Nanobody changes against the sulfurtransferase complex subunit TusC: a design notebook

Target, sulfurtransferase complex subunit TusC from Methylococcaceae: MIKNFLFVMSQAPHDGAGVQETLDIILTTAAFDQSVSLLFLDDGVLQLHQRQQSEKVGLKDTAAIFQALQIYDVHEYFVESESLQHRGLKPGNLILPVQEVYRKDINALMRRFDRVISA
Starting binder, a nanobody: QVQLVESGGGLVQAGDSLRLSCAASGRISSNYAIAWFRQAPGKEREFVAAIDLSDDETYYADSVRGRFTISKDNAKNTVNLRMNSLKSEDTAIYYCAAVWFVSSDGRSRASAYRYWGQGTQVTVSS

In silico complex, binder last:
């Protein structure tokens, strides 16, 4: 039976690695034929910021992260709109093609998943 | 990946009924929202009806409420739009659309939907 997993990234990247640090866990879960989606909120939206990625991970690595997610059928990337706005970030400048979700709708989104994992 | 194919369009007389089907290639999960939109010549794409597969709740534009019914057919893996009491103003290309999650505010907005079919023409003559 396929379970729907949501990985919630709420903390700023440790050592600037960003989404790369959680990528192995995400891809391992997806490799066991489970449905995996990502949600970024609070300081977690900084994991999507290209500026921090350019200091530790080059711009070429942005494409590799996206390609790995696509290969493992991880296609749904959500971000809390208010978390972006508070930090002055725009969706067009992020390393993943996210869907914005307003704070009022985050609980409804989370209830769509069998498992919600804080990363 | 989700691909959507509409069928069932055609030319009918005012007052007739018609049934559209939206078939998904690949597996539509129980988390998707599926909607029908329509576009008449020279007009913007307009919301018709939606079904949220997670709870089977249905939603309708005011212009079709009471005449159109959206439903799912699990045996055929389709989402259907039954259109009764058709009017000339229902003439349009009808599109099936899908997205994994849509908010209540976004449900009627075409920009909220990720996957789209090619459309099927419905023409209602008086």
């Amino acid at each position: 039976m396929i379970k729907n997993f949501l990985f919630v990234m709420s903390q700023a990247p440790h050592d600037g690695a960003g989404v790369q640090e959680t990528l192995d866990i995400i891809l391992t879960t997806a490799a066991f034929d489970q449905s995996v989606s990502l949600l970024f909120l609070d300081d977690g939206v900084l994991q999507l910021h290209q500026r921090q990625q350019s200091e530790k991970v080059g711009l070429k690595d942005t494409a590799a992260i996206f390609q790995a997610l696509q290969i493992y059928d991880v296609h749904e990337y959500f971000v809390e709109s208010e978390s972006l706005q508070h930090r002055g970030l725009k969706p067009g400048n992020l390393i993943l093609p996210v869907q914005e979700v307003y704070r009022k709708d985050i609980n409804a989104l989370m209830r769509r998943f069998d498992r919600v994992i804080s990363a | 990946q989700v691909q959507l194919v509409e069928s069932g369009g055609g030319l009918v007389q005012a007052g007739d009924s018609l049934r559209l089907s939206c078939a998904a290639s690949g597996r539509i999960s129980s988390n998707y929202a599926i909607a029908w939109f329509r576009q008449a010549p020279g007009k913007e794409r307009e919301f018709v009806a939606a079904i949220d597969l997670s709870d089977d709740e249905t939603y309708y534009a005011d212009s079709v409420r009471g005449r159109f019914t959206i439903s799912k057919d699990n045996a055929k893996n389709t989402v259907n739009l039954r259109m009764n009491s058709l009017k000339s103003e229902d003439t349009a290309i009808y599109y099936c659309a899908a997205v994994w999650f849509v908010s209540s505010d976004g449900r009627s907005r075409a920009s909220a939907y990720r996957y789209w079919g090619q459309g099927t023409q419905v023409t209602v003559s008086s």

No protein described here was made or tested; the structures and the binding effects alike are computed predictions.

1. The first round combined p.Phe101Val and p.Arg114His, both in the binder's third loop (CDR3); binder residues are numbered sequentially along the chain. Phe101 packed against the target's Phe78 and Val101, on strands, and its Ala108, Leu109 and Arg112, on a helix, while its backbone hydrogen-bonded to Gln99. Arg114 formed a salt bridge with the target's Glu76 and a side-chain hydrogen bond to the backbone of His75. The pair is predicted to be strongly deleterious, and the starting design remained the running best. The model gave no trustworthy placement for either new residue. Valine is smaller than phenylalanine and probably fills this greasy site less well, but the round cannot separate the two changes.

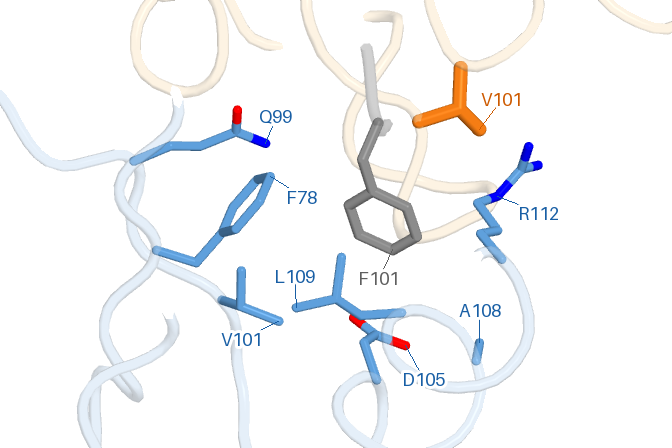
Close-up of p.Phe101Val, with the old side chain in gray, the new one in orange and the target's Phe78, Gln99, Val101, Asp105, Ala108, Leu109 and Arg112 in blue. Dashes in these pictures mark polar contacts in a single prediction; some don't hold up in repeat predictions, and the text doesn't count them.

2. Next came p.Asp52Glu, in the second loop (CDR2), with p.Phe101Tyr. Asp52 made a salt bridge with the target's Arg112; Phe101 held the packing and backbone hydrogen bond described above. The double change comes out behind in the prediction, by a plain margin, and was dropped. Its binding position could not be modelled reliably, so there are no new contacts to compare. Glutamate keeps the negative charge and tyrosine keeps the ring, so the loss may reflect the added hydroxyl among mostly nonpolar neighbors, though this is only an inference.

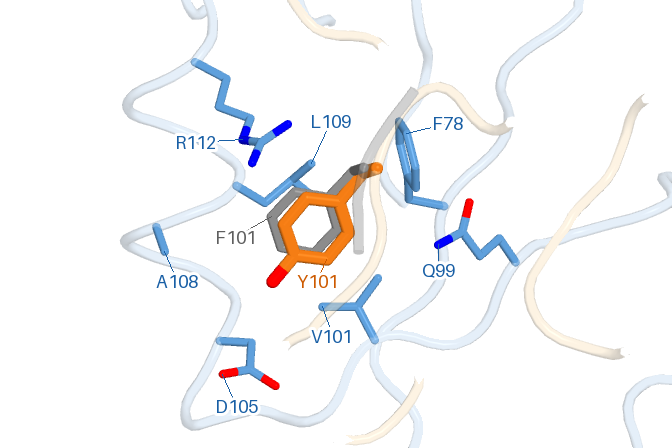
Close-up of p.Phe101Tyr beside the target's Phe78, Gln99, Val101, Asp105, Ala108, Leu109 and Arg112.

3. This round paired p.Asn31Asp, in the first loop (CDR1), with p.Arg114Gln. Asn31 contributed a backbone hydrogen bond to the target's Arg112, and Arg114 contacted His75 and Glu76 as before. Together the changes are expected to hurt binding badly, and the running best stayed unchanged. Neither replacement could be placed with confidence. Glutamine has no charge to pair with Glu76, a likely part of the loss; the share due to Asp31 is unknown.

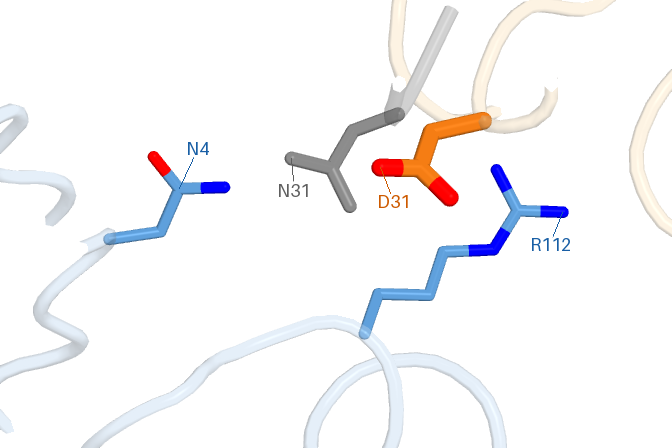
Close-up of p.Asn31Asp with the target's Asn4 and Arg112.

4. Here p.Phe101Val returned, now alongside p.Tyr115Arg, also in CDR3. Phe101 was still the residue packed among Phe78, Val101, Ala108, Leu109 and Arg112 of the target, whereas Tyr115 made only slight contact with Glu76. The combination is computed to be highly unfavorable, so the starting design was kept. Again the model offered no dependable view of the new side chains. The result fits the idea that valine is too small for the site, but it does not isolate that change from Tyr115Arg.

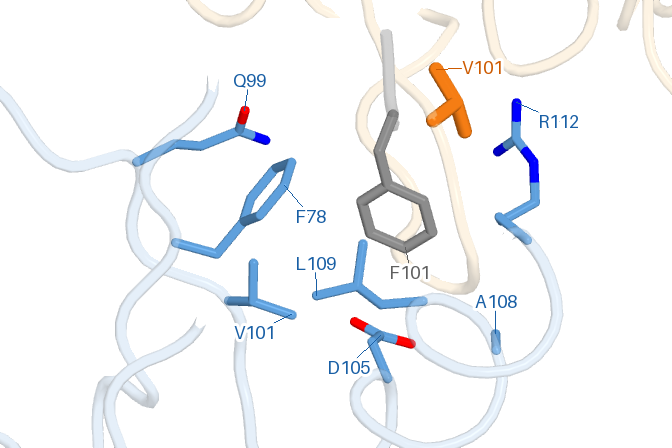
Close-up of p.Phe101Val, laid onto the earlier design's pose, with the target's Phe78, Gln99, Val101, Asp105, Ala108, Leu109 and Arg112.

5. The changes were p.Ser54Arg in CDR2 and p.Ser103Pro in CDR3. Ser54 packed on the target's Arg112, and Ser103 packed on its Asp105. This pair comes out ahead in the prediction, by a plain margin, and both changes were carried forward as the new running best. Arg54 still packed on Arg112 despite the nearby like charge, while Pro103 touched Asp105 only lightly. The neighboring Ser104 gained hydrogen bonds to Asp105 through both its backbone and its side chain. Those new bonds may outweigh the charge clash, but the two changes were not tried apart.

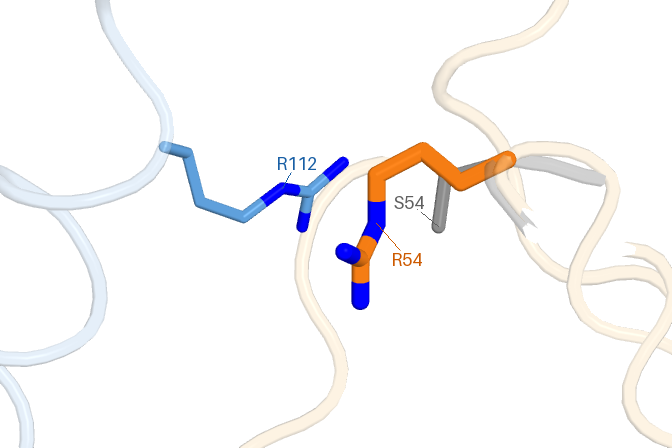
Close-up of p.Ser54Arg with the target's Arg112, the old binder laid onto the new pose.

6. On that background, p.Tyr32His in CDR1 was joined to p.Trp100Gly in CDR3. Tyr32 hydrogen-bonded to the target's Glu76. Trp100 packed on Glu76, Phe78, Arg112 and Phe113, with a backbone hydrogen bond to Arg112. The round is predicted to be severely deleterious, and its changes were discarded. His32 was left with a slight contact to Arg112, and Gly100 with slight ones to Glu76, Phe78 and Gln99. Arg54 gained a side-chain hydrogen bond to the backbone of Arg112, but Arg27 no longer packed on Asp73. Glycine has no side chain with which to replace tryptophan's packing, which probably mattered, although His32 may also have contributed.

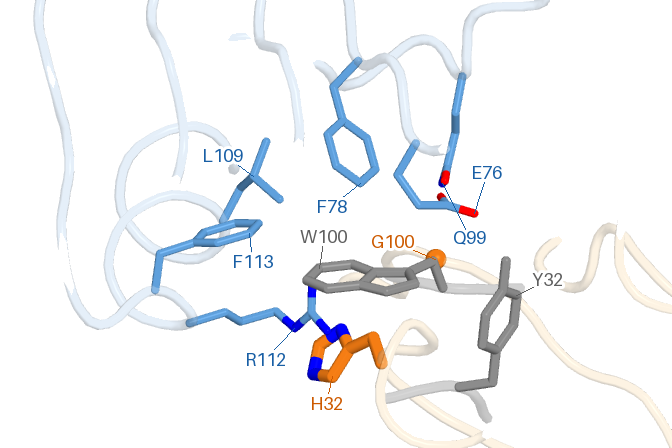
Close-up of p.Trp100Gly and p.Tyr32His with the target's Glu76, Phe78, Gln99, Leu109, Arg112 and Phe113.

7. Then p.Asn31Tyr was combined with p.Pro103Arg. Asn31 supplied its backbone hydrogen bond to the target's Arg112, and Pro103 lay at the edge of Asp105 with little contact. The pair is expected to hurt strongly, and the running best was retained. No reliable arrangement emerged for either new residue. The old contacts do not explain so large a loss, particularly since an arginine near Asp105 could have been attractive on charge alone.

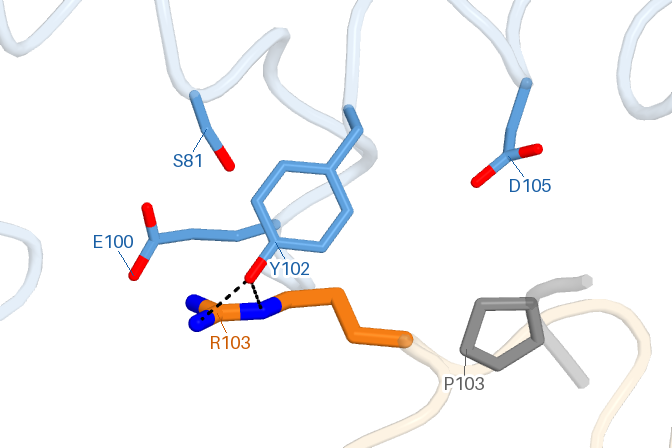
Close-up of p.Pro103Arg with the target's Ser81, Glu100, Tyr102 and Asp105.

8. The next pair was p.Phe101Ile and p.Arg114Thr. In the model of the running best, Phe101 packed on the target's Phe78, Val101, Asp105, Ala108 and Leu109 and kept its backbone hydrogen bond to Gln99. Arg114 had no steady contact with the target in this model. The outcome is computed to be very unfavorable, and neither change was kept. The new side chains could not be positioned with confidence. Isoleucine is greasy but lacks an aromatic ring, so it may fill the Phe101 site poorly; the part played by Thr114 is unclear.

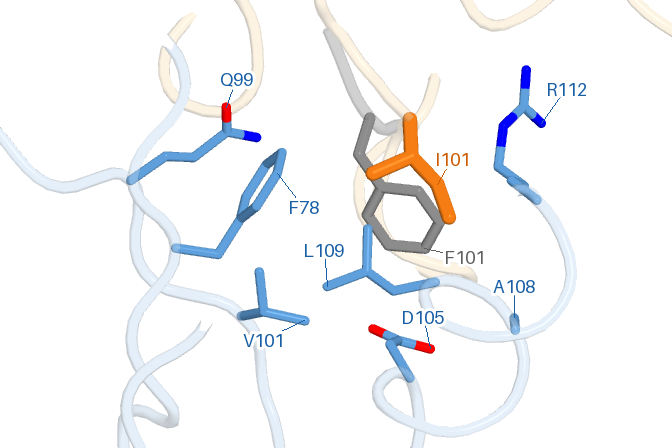
Close-up of p.Phe101Ile with the target's Phe78, Gln99, Val101, Asp105, Ala108, Leu109 and Arg112.

9. Two CDR3 positions changed in this round: p.Trp100Leu and p.Asp105Tyr. Trp100 packed on the target's Glu76, Phe78, Arg112 and Phe113 and made a backbone hydrogen bond to Arg112, while the binder's Asp105 only grazed the target's Lys104. The pair is predicted to be beneficial, by a plain margin, and became part of the running best. Leu100 kept the backbone bond and the packing on Glu76, Phe78 and Phe113. Tyr105 packed on the target's Lys104 and Asp105 and hydrogen-bonded to that aspartate. In CDR1, Ser29 and Ser30 gained hydrogen bonds to Asn4, and Asn31 packed on it, while Ser104 lost its bonds to Asp105. Tyrosine's large ring and hydroxyl plausibly suit this spot better than a small acid, but the gain belongs to the pair.

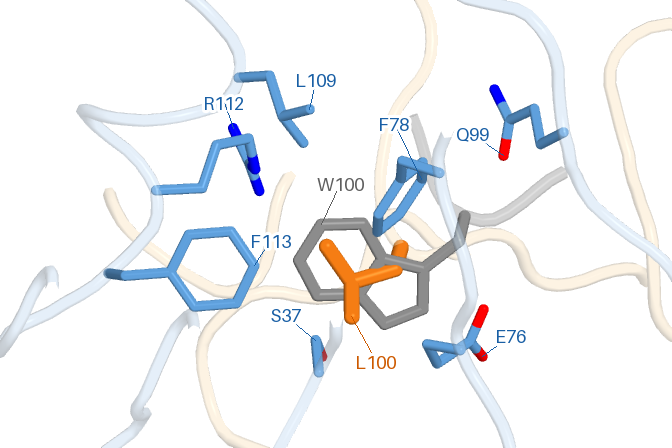
Close-up of p.Trp100Leu with the target's Ser37, Glu76, Phe78, Gln99, Leu109, Arg112 and Phe113.

10. This time p.Arg27Asn, in CDR1, accompanied p.Pro103Trp. Arg27 packed on the target's Asp73 and formed a salt bridge with it; Pro103 packed on Asp105. The double change comes out far behind in the prediction and was set aside. Where the new residues would settle remained uncertain. Asparagine cannot supply the positive charge that paired with Asp73, a probable cost, while the effect of the much larger Trp103 cannot be separated.

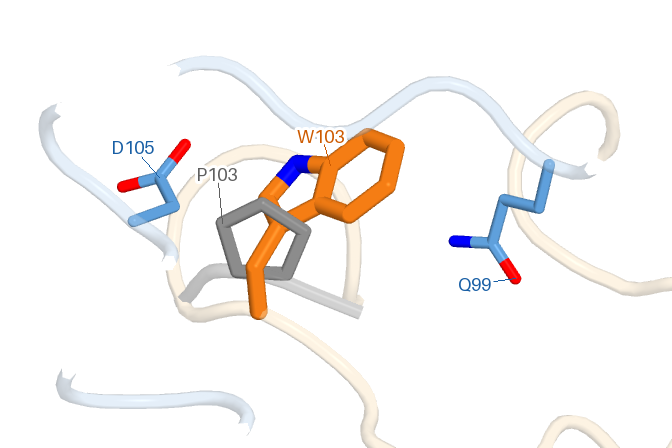
Close-up of p.Pro103Trp, laid onto the earlier design's pose, with the target's Gln99 and Asp105.

11. Neighboring CDR1 positions were altered by p.Asn31Gly and p.Tyr32Asp. Asn31 packed on the target's Asn4 and Arg112, and hydrogen-bonded to Arg112 through its own backbone and, from its side chain, to that residue's backbone. Tyr32 hydrogen-bonded to Glu76. The round is predicted to be heavily deleterious, leaving the running best in place. The model settled on no convincing position for the altered pair. Asp32 would bring a negative charge toward the like-charged Glu76, which may have contributed, as may the loss of Asn31's side chain.

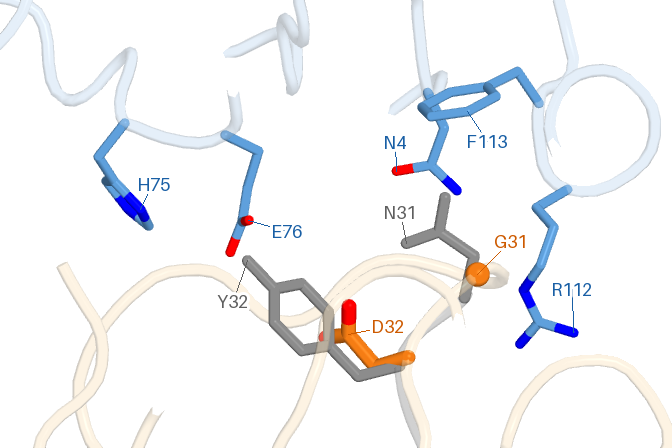
Close-up of p.Asn31Gly and p.Tyr32Asp, laid onto the earlier design's pose, with the target's Asn4, His75, Glu76, Arg112 and Phe113.

12. The pair here was p.Arg54His and p.Tyr105Phe. Arg54 packed on the target's Arg112 and made side-chain hydrogen bonds to the backbones of Arg111 and Arg112. Tyr105 packed on Lys104 and Asp105 and hydrogen-bonded to Asp105. Together the changes are computed to be strongly unfavorable and were not adopted. His54 still packed on Arg112 but lost the hydrogen bonds; Phe105 kept only a slight contact with Lys104, and Pro103 no longer packed on Asp105. The lost polar contacts probably account for some of the drop, with no way to divide it between the positions.

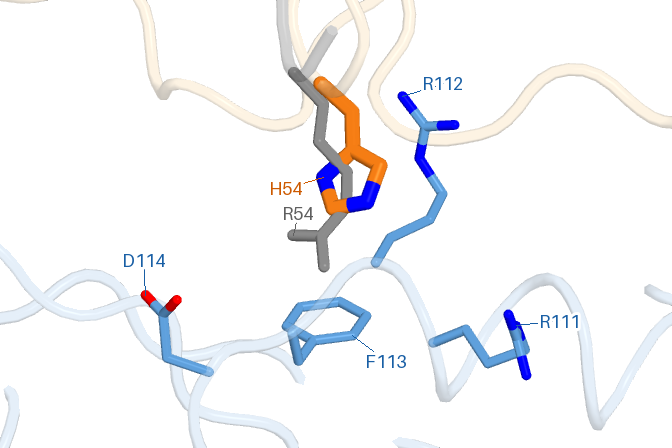
Close-up of p.Arg54His with the target's Arg111, Arg112, Phe113 and Asp114.

13. Attention moved to p.Ala33Ile in CDR1 and p.Ala112Gly in CDR3. Ala33 made only marginal contact with the target's Arg112, and Ala112 had no steady contact with the target. The combination is expected to help, by a plain margin, and both changes entered the running best. Ile33 now packed on Arg112, Gly112 still made no steady contact, and Asn31 ceased packing on Arg112. The larger side chain at position 33 offers a likely reason, but a contribution from Gly112 cannot be excluded.

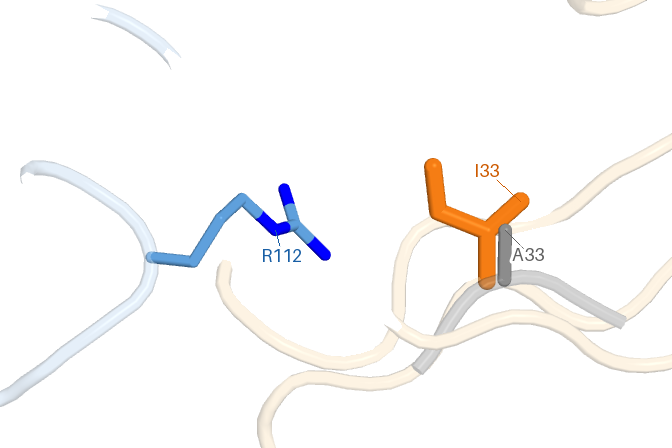
Close-up of p.Ala33Ile with the target's Arg112.

14. In this round p.Phe101Val was tried with p.Tyr115Ile. Phe101 packed on the target's Phe78, Val101, Asp105, Ala108, Leu109 and Arg112, with its backbone bonded to Gln99; Tyr115 hydrogen-bonded to Glu76. The result is predicted to be sharply deleterious, and the running best did not change. The altered residues had no dependable modelled position. Isoleucine's side chain cannot form Tyr115's hydrogen bond, which may add to the cost of the smaller residue at 101.

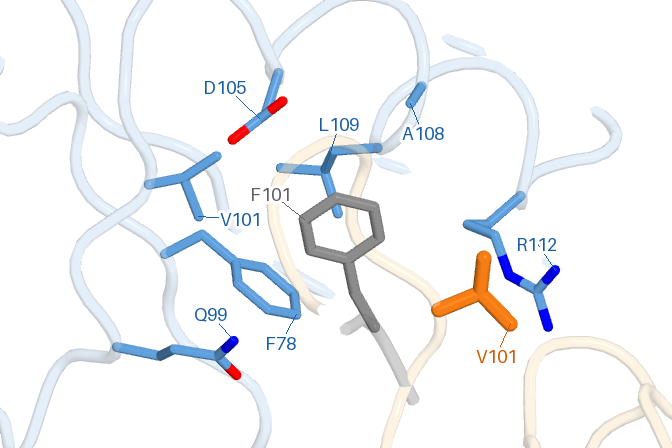
Close-up of p.Phe101Val, laid onto the earlier design's pose, with the target's Phe78, Gln99, Val101, Asp105, Ala108, Leu109 and Arg112.

15. The last round joined p.Glu57Ser, in CDR2, to p.Arg114Lys. Glu57 had no steady contact with the target, while Arg114 bridged to Glu76 and hydrogen-bonded to the backbone of His75. The pair is predicted to be essentially neutral, so the running best was left as it was. Ser57 also made no steady contact, and Lys114 reproduced both of arginine's interactions. The shared positive charge probably explains why the exchange was tolerated.

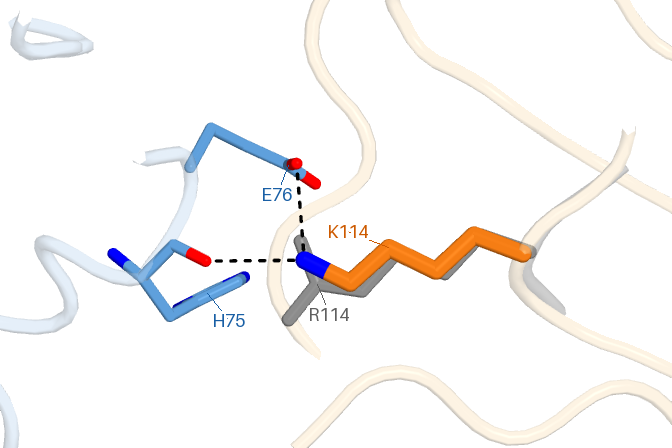
Close-up of p.Arg114Lys with the target's His75 and Glu76.

The overall best is therefore the design from round 13, which carries Ile33, Arg54, Leu100, Pro103, Tyr105 and Gly112. It is predicted to be far better than the starting binder, and its modelled interface is confident.

Final binder: QVQLVESGGGLVQAGDSLRLSCAASGRISSNYIIAWFRQAPGKEREFVAAIDLRDDETYYADSVRGRFTISKDNAKNTVNLRMNSLKSEDTAIYYCAAVLFVPSYGRSRASGYRYWGQGTQVTVSS

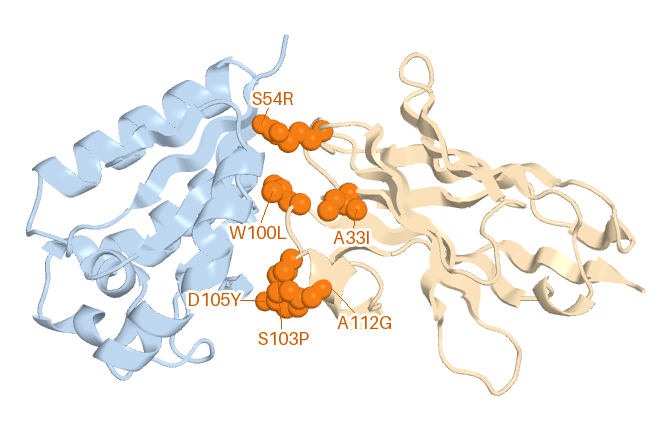
The whole final complex, with the target in pale blue, the binder in pale orange and the side chains that differ from the start as orange spheres.

What this target wants from a binder, as far as the predictions go, is a greasy center ringed by polar and charged contacts. At binder position 101 they favor phenylalanine, set among the target's Phe78, Val101, Ala108 and Leu109; valine, isoleucine and tyrosine all fell behind, though always with a partner change. Position 100 seems to need a side chain with some bulk: leucine was accepted in a winning pair, glycine appeared in a losing one.

Around that center, position 114 favors a positive charge facing Glu76. Lysine held level with arginine, while histidine, glutamine and threonine sat in losing pairs. Tyr32 and Tyr115 also reach Glu76 and are best kept, and Asp52 pairs with Arg112. Arg27 offers a positive charge to nearby acids, Asp73 in an earlier model and Asp33 in the final one. Tyrosine at 105 suits Lys104 and Asp105, and arginine at 54 can work beside Arg112 when it also reaches the backbone there. Isoleucine at 33 adds packing on Arg112.

The predictions advise against shrinking the residue at 101, emptying position 100 or placing an acid at 32 near Glu76. They also favor leaving Asn31 and Pro103 alone, since every replacement tried from those residues was in a losing pair. Because every round changed two positions, these are leanings for single residues, not proofs.